Student: The target is a MIP18 family-like domain-containing protein from Pseudomonadota: MIRAEAMSEPENATVCDSIRDALRMIIDPELGRNIVDLGLIYDVSVEDGGIAHVTMTTTTKGCPASEYLKEAVRNCVWYVPGVEYAEVRLTYEPAWTPDMMAG

The starting binder is an antibody Fv: VH: DVQLQESGPSLVKPSQTLSLTCSVTGDSITRGFWSWIRKFPGNRLEYMGYVDPLGGAVYNPSLKSRISITRDTSKNQYYLDLNSVTTEDTATYYCANFYLPYWGQGTLVTVSA VL: DIVLTQSPATLSVTPGNSVSLSCRASQSISTTLHWYQQKSHESPRLLIKYAAFLESGIPSRFRGRGRGTRFRLSINSVETEDFGMYFCQQGYDSPLTFGGGTKLEIK

A model of the two together, with the target as the first chain:
């Protein structure tokens, strides 16, 4: 029988794009640029059922605002259409470098 | 359900500060993006700015030297201050959350001597 | 600033017919284009988020599509309550901007 997978995959990819685009509204307080253009969002994926996974970093390990930034990301993603649950992970592997900024 | 209501003066004199309040019920202003938008005569809309979940404000550069958007999470309110107004600031001012289906009802502010 | 150009400025339609409204962006905004409706003496109402996602409570006769610089809002079988102003708004880059609007009116 035909798998339901084909109907889900295009929708999830569109939701991933929407998540990444929505995160452009969050401005990093240190550099004054949006966190997507700074390269702070390492990965975005969405599972069937609307479970979003965002892997992110900060410009400096141990930044005082890192937990607030993580929560802002979770909050933003939760409001994107197609997201039922948002899981945000902070990592420094790899450590962020200025070369990760969008040009 | 979430509701937004603008309040403040309907008449402001040139050179003064326009100050408006948005009262939010049904959700916390610590979540989402809370905006001020104005509609000029002639149906032109301008996105003035917003406060993000961190409490930081992002402003339209055309207003940057005159605008302040702040919030009071204990009152569940956020505010617009627009300094040094002129008659060109006459508009209907709306508060809105980008993710919600309805804006506030809007308040007409006339700038006139 | 990202400029959104809506066309036509005015669209006259007989109820029951279908229409399509255009919004063109001056640069790519991915899918981060939202549509609002504003009727006379009412506040704007969000219809569609992210080009294609219909907001809860909006009738299924409304459909959005587009990506990049070209976006459309379609209304299949226009009803009398659909007449009013329609605005597109980009959420891609600051400052956030609106299109000039399309007035949908009875023919």
């Amino acid at each position: 029988m035909i798998r339901a997978e084909a109907m889900s995959e295009p929708e999830n990819a569109t939701v991933c794009d929407s998540i990444r685009d929505a995160l452009r509204m969050i401005i990093d307080p240190e550099l004054g640029r949006n966190i997507v253009d700074l390269g702070l969002i390492y990965d975005v994926s969405v599972e069937d059922g609307g479970i979003a996974h965002v892997t992110m970093t900060t410009t400096t390990k141990g930044c005082p605002a890192s937990e607030y930034l993580k929560e802002a990301v979770r909050n933003c993603v939760w409001y994107v259409p197609g997201v039922e649950y948002a899981e945000v992970r902070l990592t420094y592997e790899p450590a962020w470098t200025p070369d990760m900024m969008a040009g | 359900d979430v509701q937004l209501q603008e309040s403040g003066p309907s008449l402001v004199k040139p050179s003064q500060t326009l100050s408006l309040t948005c009262s939010v019920t049904g959700d916390s202003i610590t979540r989402g993006f809370w905006s001020w938008i104005r509609k000029f005569p002639g149906n032109r809309l301008e996105y003035m700015g917003y406060v993000d979940p961190l409490g930081g404000a992002v402003y339209n550069p055309s207003l940057k030297s005159r605008i302040s958007i702040t919030r009071d999470t204990s009152k569940n309110q956020y505010y617009l201050d627009l300094n040094s107004v002129t008659t060109e600031d006459t508009a209907t001012y709306y508060c809105a959350n980008f993710y919600l289906p309805y804006w506030g009802q809007g308040t007409l502010v006339t700038v006139s001597a | 600033d990202i400029v959104l150009t809506q066309s036509p400025a005015t669209l006259s339609v007989t109820p029951g017919n279908s229409v399509s409204l255009s919004c063109r962006a001056s640069q790519s905004i991915s899918t981060t284009l939202h549509w609002y409706q504003q009727k006379s003496h009412e506040s704007p109402r969000l219809l569609i988020k992210y080009a294609a996602f219909l907001e809860s409570g909006i009738p299924s006769r409304f459909r959005g599509r587009g990506r990049g610089t070209r976006f459309r809002l379609s209304i299949n079988s226009v009803e009398t309550e659909d007449f009013g102003m329609y605005f597109c708004q980009q959420g891609y880059d600051s400052p956030l901007t609106f299109g000039g609007g399309t007035k949908l009116e009875i023919k």

Where do they meet?

Tutor: On target helices bearing D21, R24, M25, Y68, A72, N75 and Y79, and loops bearing I27 and P81. I mark the antibody's heavy and light chain residues HC and LC, numbered sequentially along each chain; unmarked residues are the target's. Every structure and outcome here is a computer's prediction, with no laboratory measurement behind it.

Student: Will the target be bound less tightly after R to S at HC position 31 and T to M at LC position 32?

Tutor: No, about equally tightly in the prediction, so the start remains the current lead. HC R31 rests against N75, which serine hardly reaches. LC M32 trades threonine's hydrogen bond to D21 for packing against D21 and A22, and LC Y50 leaves S18. Gains and losses may cancel.

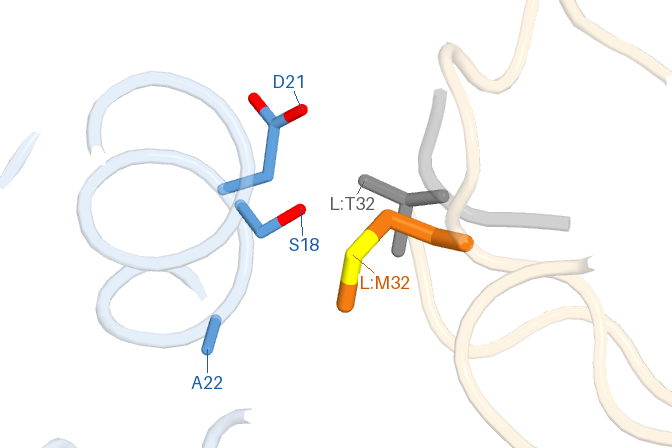
T to M at LC position 32 near S18, D21 and A22, with the old side chain gray, the new orange and the target blue. Each close-up shows one of several predicted models, with close polar atoms joined by dashes; the text goes by what most predictions agree on, which may be fewer bonds.

Student: Does R to N at HC position 31 improve binding?

Tutor: No, it is a predicted regression. The candidate has no reliable placement on the target. Asparagine may miss the contact arginine makes with N75, but serine largely gives that up too, so the explanation is incomplete.

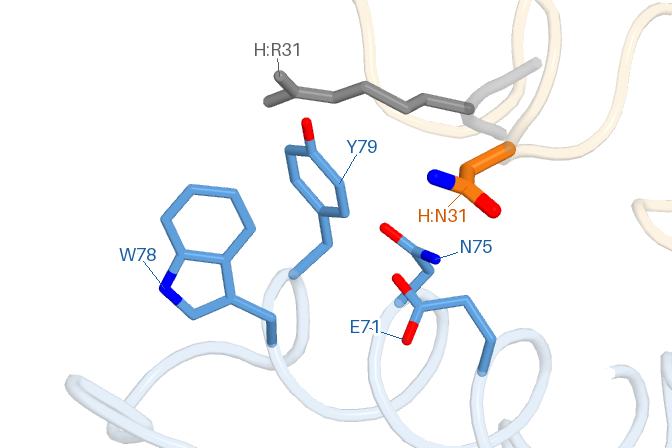
R to N at HC position 31, with E71, N75, W78 and Y79.

Student: Would R to Y at HC position 31 with L to V at HC position 54 mature affinity?

Tutor: No, predicted affinity erodes. The binding arrangement becomes uncertain. In the current lead, HC L54 lies against Y68, L69 and A72. Shorter valine might not span that patch, or the rigid tyrosine might fit poorly beside N75.

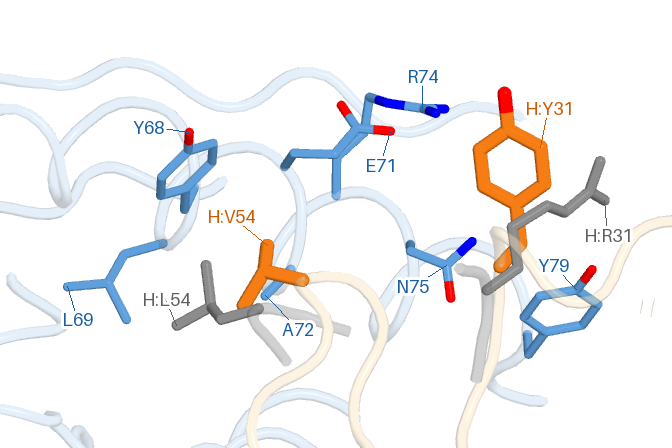
R to Y at HC position 31 and L to V at HC position 54, near Y68, L69, A72 and N75.

Student: Rate G to A at HC position 32 with Y to F at HC position 50: helps, hurts or neutral?

Tutor: It hurts predicted binding. No dependable complex emerges. Phenylalanine lacks the hydroxyl with which HC Y50 hydrogen-bonds to the M25 backbone, while alanine could disturb the backbone bond from HC G32 to N75. Either could be responsible.

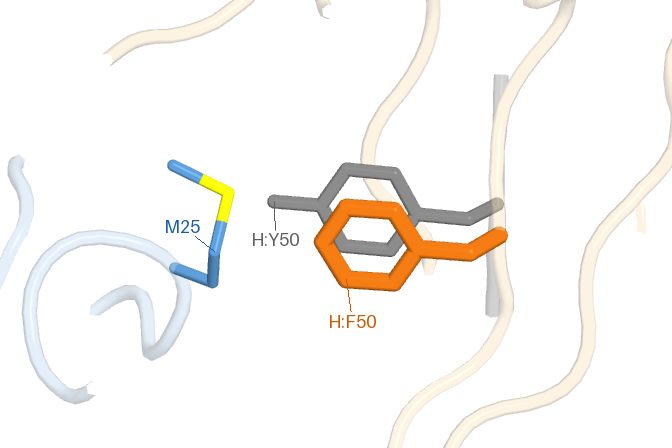
Y to F at HC position 50, beside M25.

Student: With S to A at LC position 94, would the binder hold on more firmly?

Tutor: Yes, more firmly in the model, and this becomes the current lead. The CDR-L3 serine has no consistent target contact; alanine just grazes M25, while HC F33 loses its contact there. Removing a hydroxyl near a greasy methionine may help, but the contacts hardly explain the gain.

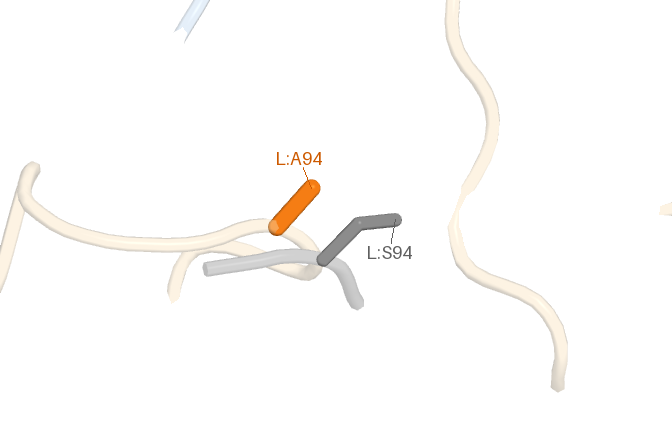
S to A at LC position 94, with no target residue near enough to draw.

Student: Will the target be bound less tightly after R to I at HC position 31?

Tutor: Yes, less tightly, by prediction. Arginine only brushes N75 in the current lead, whereas isoleucine presses against it, and the binder shifts. HC G32, HC F33 and HC L54 regain contacts, but HC Y99 loses C76 and LC L96 loses M25. A closer local fit may cost packing elsewhere.

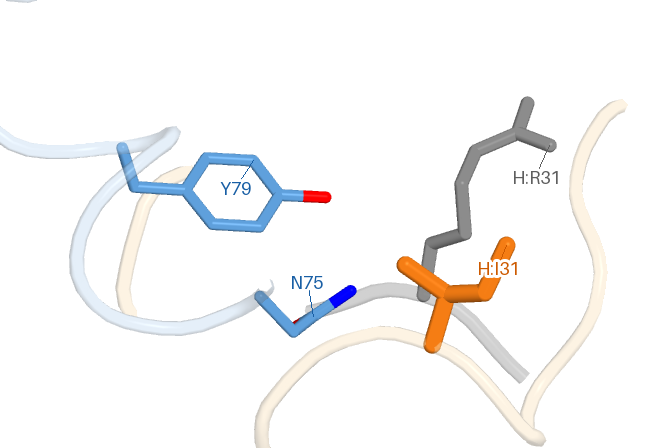
R to I at HC position 31, with N75 and Y79.

Student: Is Y to L at LC position 50 an improvement?

Tutor: No, computed binding regresses. This CDR-L2 tyrosine spans S18 and P81, while leucine keeps only P81. The binder moves, and HC Y99 comes off C76. The broad ring probably helps seat the antibody.

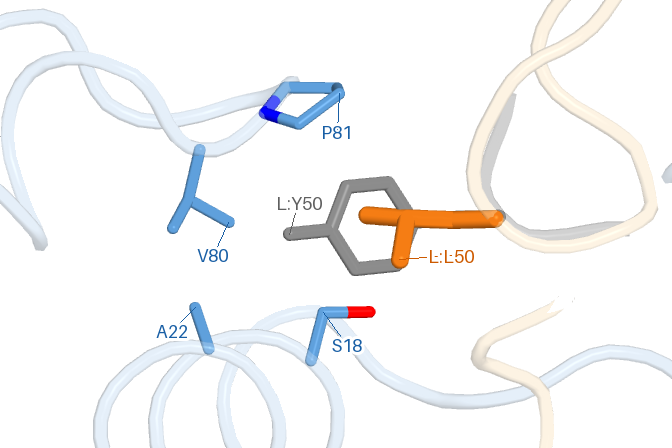
Y to L at LC position 50, with S18, A22, V80 and P81.

Student: Would S to Y at LC position 30 with T to H at LC position 31 be affinity-maturing?

Tutor: No, predicted affinity erodes sharply. The model cannot place this candidate with confidence. LC S30 hydrogen-bonds to D21 in the current lead, and LC T31 skims S18 and D21. Rings in place of these small polar residues may crowd the helix and break that bond.

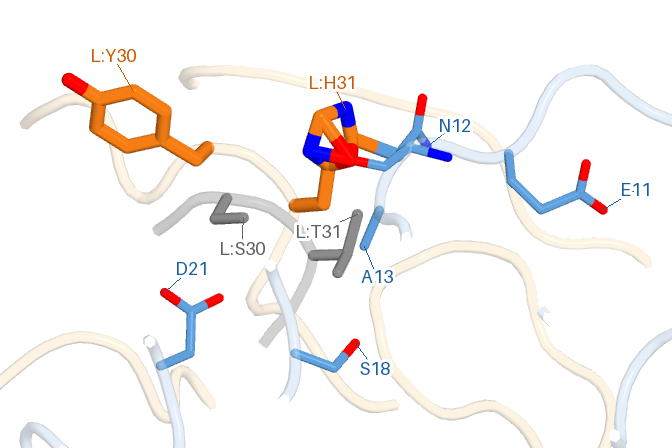
S to Y at LC position 30 and T to H at LC position 31, near N12, S18 and D21.

Student: How do you rate Y to V at HC position 50 with Y to K at LC position 92?

Tutor: They hurt predicted binding badly. No trustworthy arrangement remains. Valine cannot make tyrosine's hydrogen bond to M25. LC Y92 lies against D21 and R24, bonding to R24 through its backbone, and lysine would replace that ring with a positive charge near the arginine.

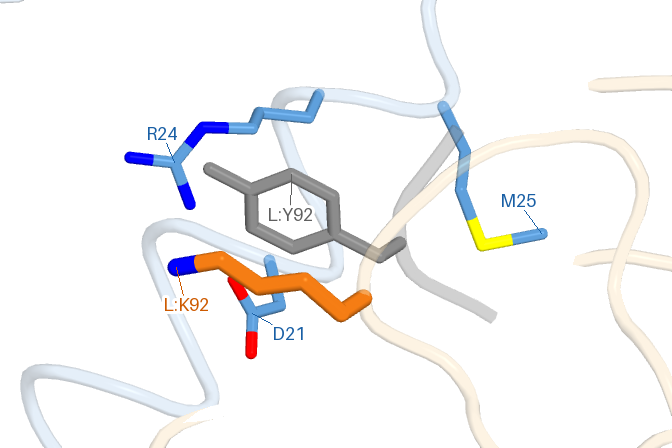
Y to K at LC position 92, with D21, R24 and M25.

Student: With L to D at HC position 54 and Y to F at HC position 99, would the grip be firmer?

Tutor: No, it is predicted to be far weaker. The placement is again unreliable. Aspartate puts a charge where leucine meets Y68. HC Y99, in CDR-H3, sits against C76 and Y79 and hydrogen-bonds to the A22 backbone, a bond that needs the hydroxyl. Both changes could contribute.

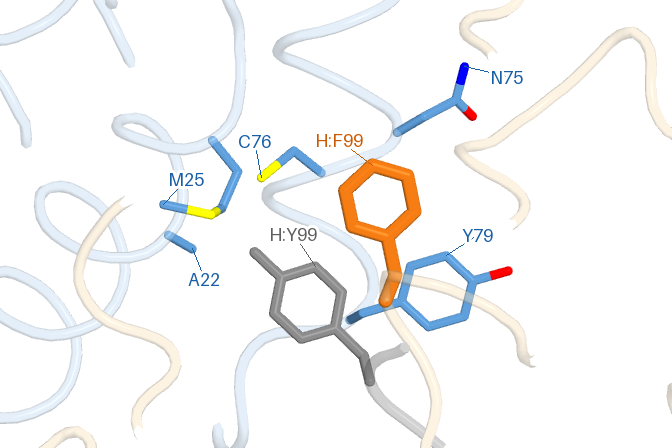
Y to F at HC position 99, laid onto the earlier design's pose, near A22, C76 and Y79.

Student: Will binding be looser after G to F at HC position 56 and T to M at LC position 32?

Tutor: No, it is predicted to be tighter, and both changes enter the current lead. Glycine makes no steady contact, while phenylalanine reaches from CDR-H2 to the nonpolar I27 and P29. LC M32 again swaps the D21 hydrogen bond for packing on D21 and A22. HC G32 regains N75 and HC F33 regains M25. The ring is a plausible source of the gain, though it is never tried alone.

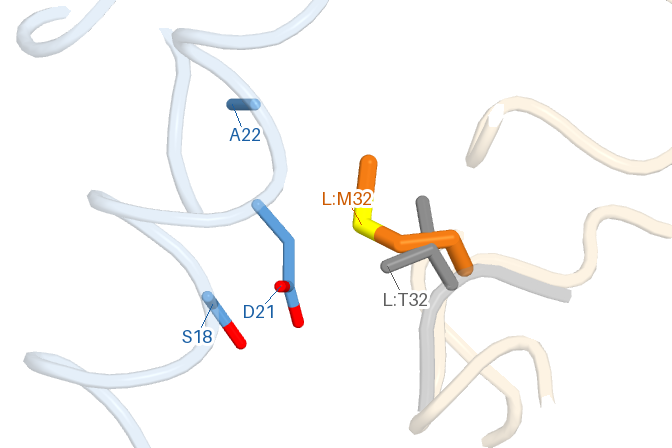
T to M at LC position 32, with S18, D21 and A22.

Student: Does Y to A at HC position 50 with F to P at HC position 56 improve binding?

Tutor: No, the prediction is a large regression. It offers no convincing complex. The changes remove the rings covering M25, I27 and P29, along with the M25 hydrogen bond, and proline may also distort CDR-H2.

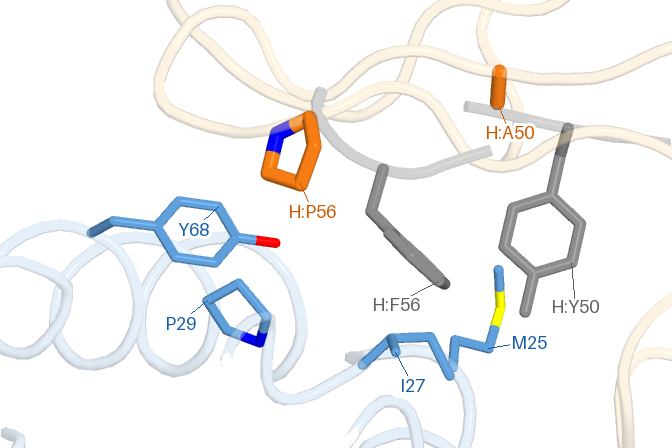
Y to A at HC position 50 and F to P at HC position 56, with M25, I27, P29 and Y68.

Student: Would L to F at HC position 54 with Y to R at LC position 92 mature affinity?

Tutor: No, modelled affinity erodes. Phenylalanine keeps leucine's contacts with Y68 and L69 and adds P29 and A65. Arginine keeps tyrosine's contacts and forms a salt bridge with D21, but also sits near the positive R24. That repulsion, or the loss of HC G32's bond to N75, may outweigh the additions.

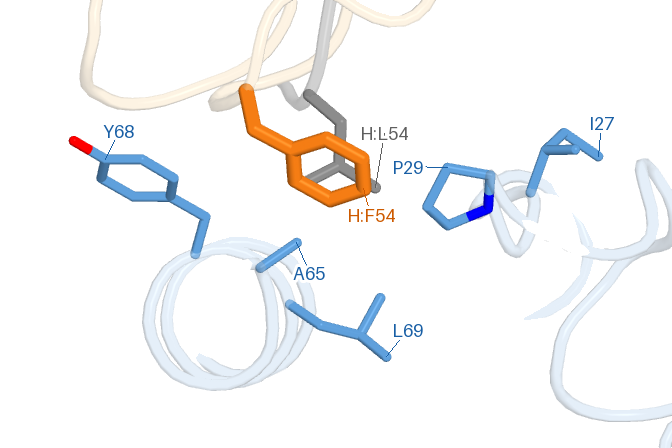
L to F at HC position 54, with I27, P29, A65, Y68 and L69.

Student: Rate F to Y at HC position 56 with Y to Q at LC position 92.

Tutor: They hurt considerably in the prediction. The binder finds no well-defined position. Tyrosine adds a hydroxyl by the nonpolar I27 and P29, while glutamine removes the ring lying on D21 and R24. Their effects cannot be separated.

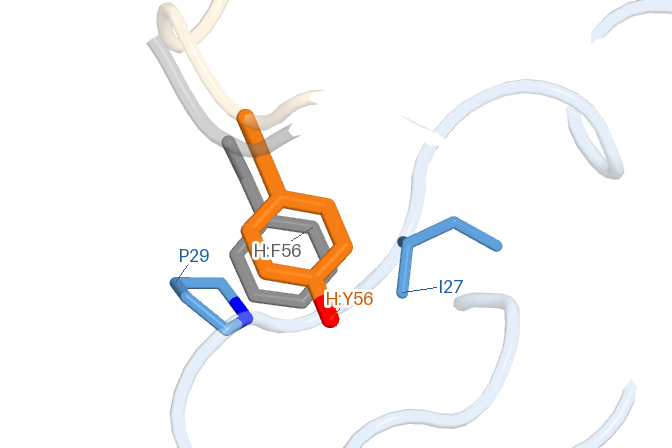
F to Y at HC position 56, with I27 and P29.

Student: Would Y to S at HC position 50 with G to D at LC position 91 give a firmer hold?

Tutor: No, a much looser one is expected. The modelled arrangement is too uncertain to read. Serine has a hydroxyl, but is probably too short to reach the M25 backbone. LC G91 only grazes M25, and aspartate would put a charge beside that hydrophobic side chain.

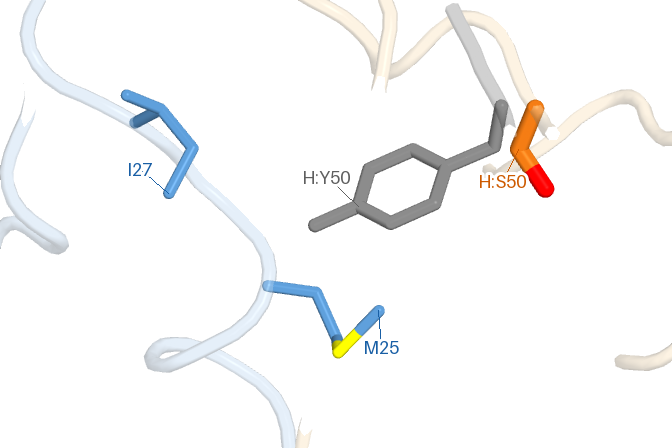
Y to S at HC position 50, with M25 and I27.

Student: Will the target be bound less tightly after L to I at HC position 54 and S to F at LC position 30?

Tutor: Yes, far less tightly in the model. Isoleucine keeps Y68 but loses L69, and HC G32 loses its bond to N75. Phenylalanine cannot make serine's hydrogen bond to D21 and scarcely touches it.

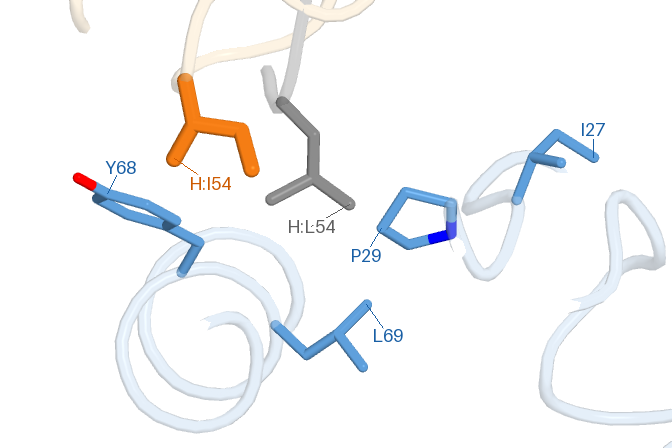
L to I at HC position 54, with I27, P29, Y68 and L69.

Student: Does P to L at HC position 53 with L to I at HC position 54 improve binding?

Tutor: Yes, it is a predicted improvement, and both changes join the current lead. Proline touches only A72, whereas leucine stretches across E71, A72 and N75. HC I54 again keeps just Y68. The backbone bond to N75 passes from HC G32 to HC R31, and HC F33 leaves M25 and C76. Wider coverage of the helix may compensate. Since isoleucine is tolerated here, LC F30 looks the likelier problem in the previous candidate.

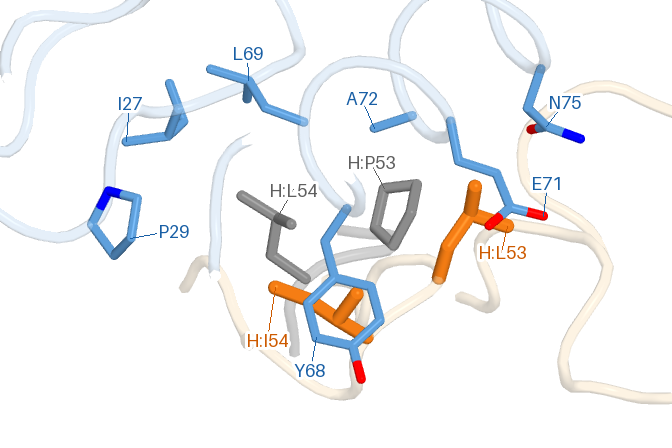
P to L at HC position 53 and L to I at HC position 54, near Y68, E71, A72 and N75.

Student: Would Y to V at HC position 50 with F to K at HC position 98 be affinity-maturing?

Tutor: No, predicted affinity falls steeply. Valine loses the M25 hydrogen bond and makes no lasting contact. Lysine still lies against M25, as phenylalanine does, but brings a charge that probably suits it poorly. The binder shifts, separating HC R31 from N75 and LC Y50 from S18.

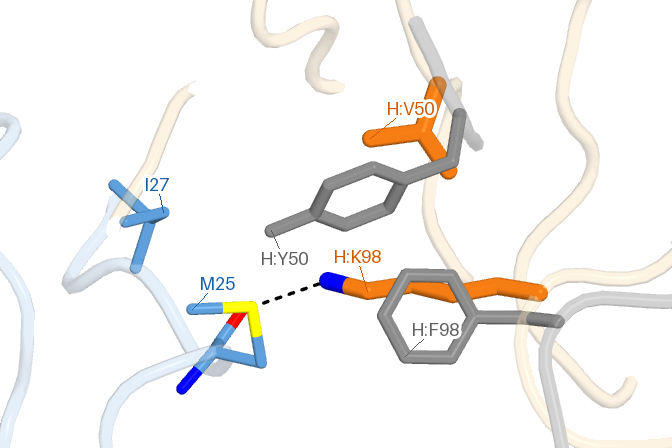
Y to V at HC position 50 and F to K at HC position 98, with M25 and I27.

Student: Which design comes out best overall?

Tutor: The one carrying HC L53, HC I54, HC F56, LC M32 and LC A94. It is predicted to bind far better than the start, with a confidently modelled interface: VH: DVQLQESGPSLVKPSQTLSLTCSVTGDSITRGFWSWIRKFPGNRLEYMGYVDLIGFAVYNPSLKSRISITRDTSKNQYYLDLNSVTTEDTATYYCANFYLPYWGQGTLVTVSA VL: DIVLTQSPATLSVTPGNSVSLSCRASQSISTMLHWYQQKSHESPRLLIKYAAFLESGIPSRFRGRGRGTRFRLSINSVETEDFGMYFCQQGYDAPLTFGGGTKLEIK

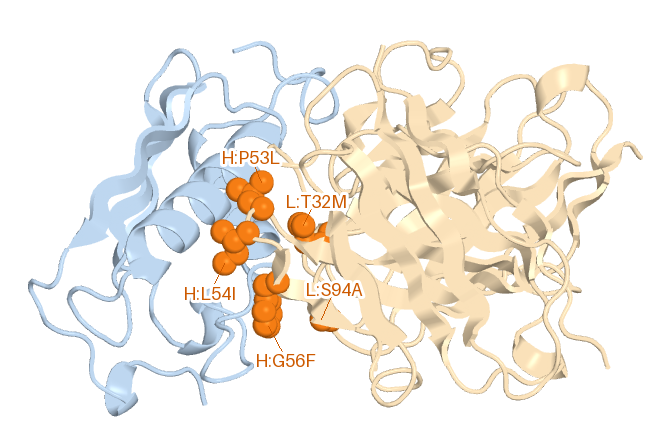
The whole final complex, with the target pale blue, the binder pale orange and side chains that differ from the start as orange spheres.

Student: What does this target want from a binder?

Tutor: The predictions favor nonpolar cover with well-placed polar anchors. Around M25, they favor HC F98 and LC L96 against the side chain and HC Y50 bonding to the backbone. Every candidate replacing that tyrosine fares worse, although each carries another change.

Hydrophobic side chains suit CDR-H2: HC L53 along E71, A72 and N75, HC I54 on Y68, and HC F56 on I27 and P29. Aromatic rings suit the neighboring surface, with HC Y99 on C76 and Y79, and LC Y50 spanning S18, V80 and P81.

Around D21 and R24, the predictions favor small polar LC S30 bonding to D21, the LC Y92 ring across both, and LC D93 in a salt bridge with R24. LC M32 fits against D21 and A22, and nearby position LC 94 prefers alanine to serine.

They disfavor rings at LC position 30, positive charge near R24, charges beside M25 or Y68, and asparagine or isoleucine in place of HC R31. Most of these warnings come from paired changes, so the blame on any one residue remains an inference.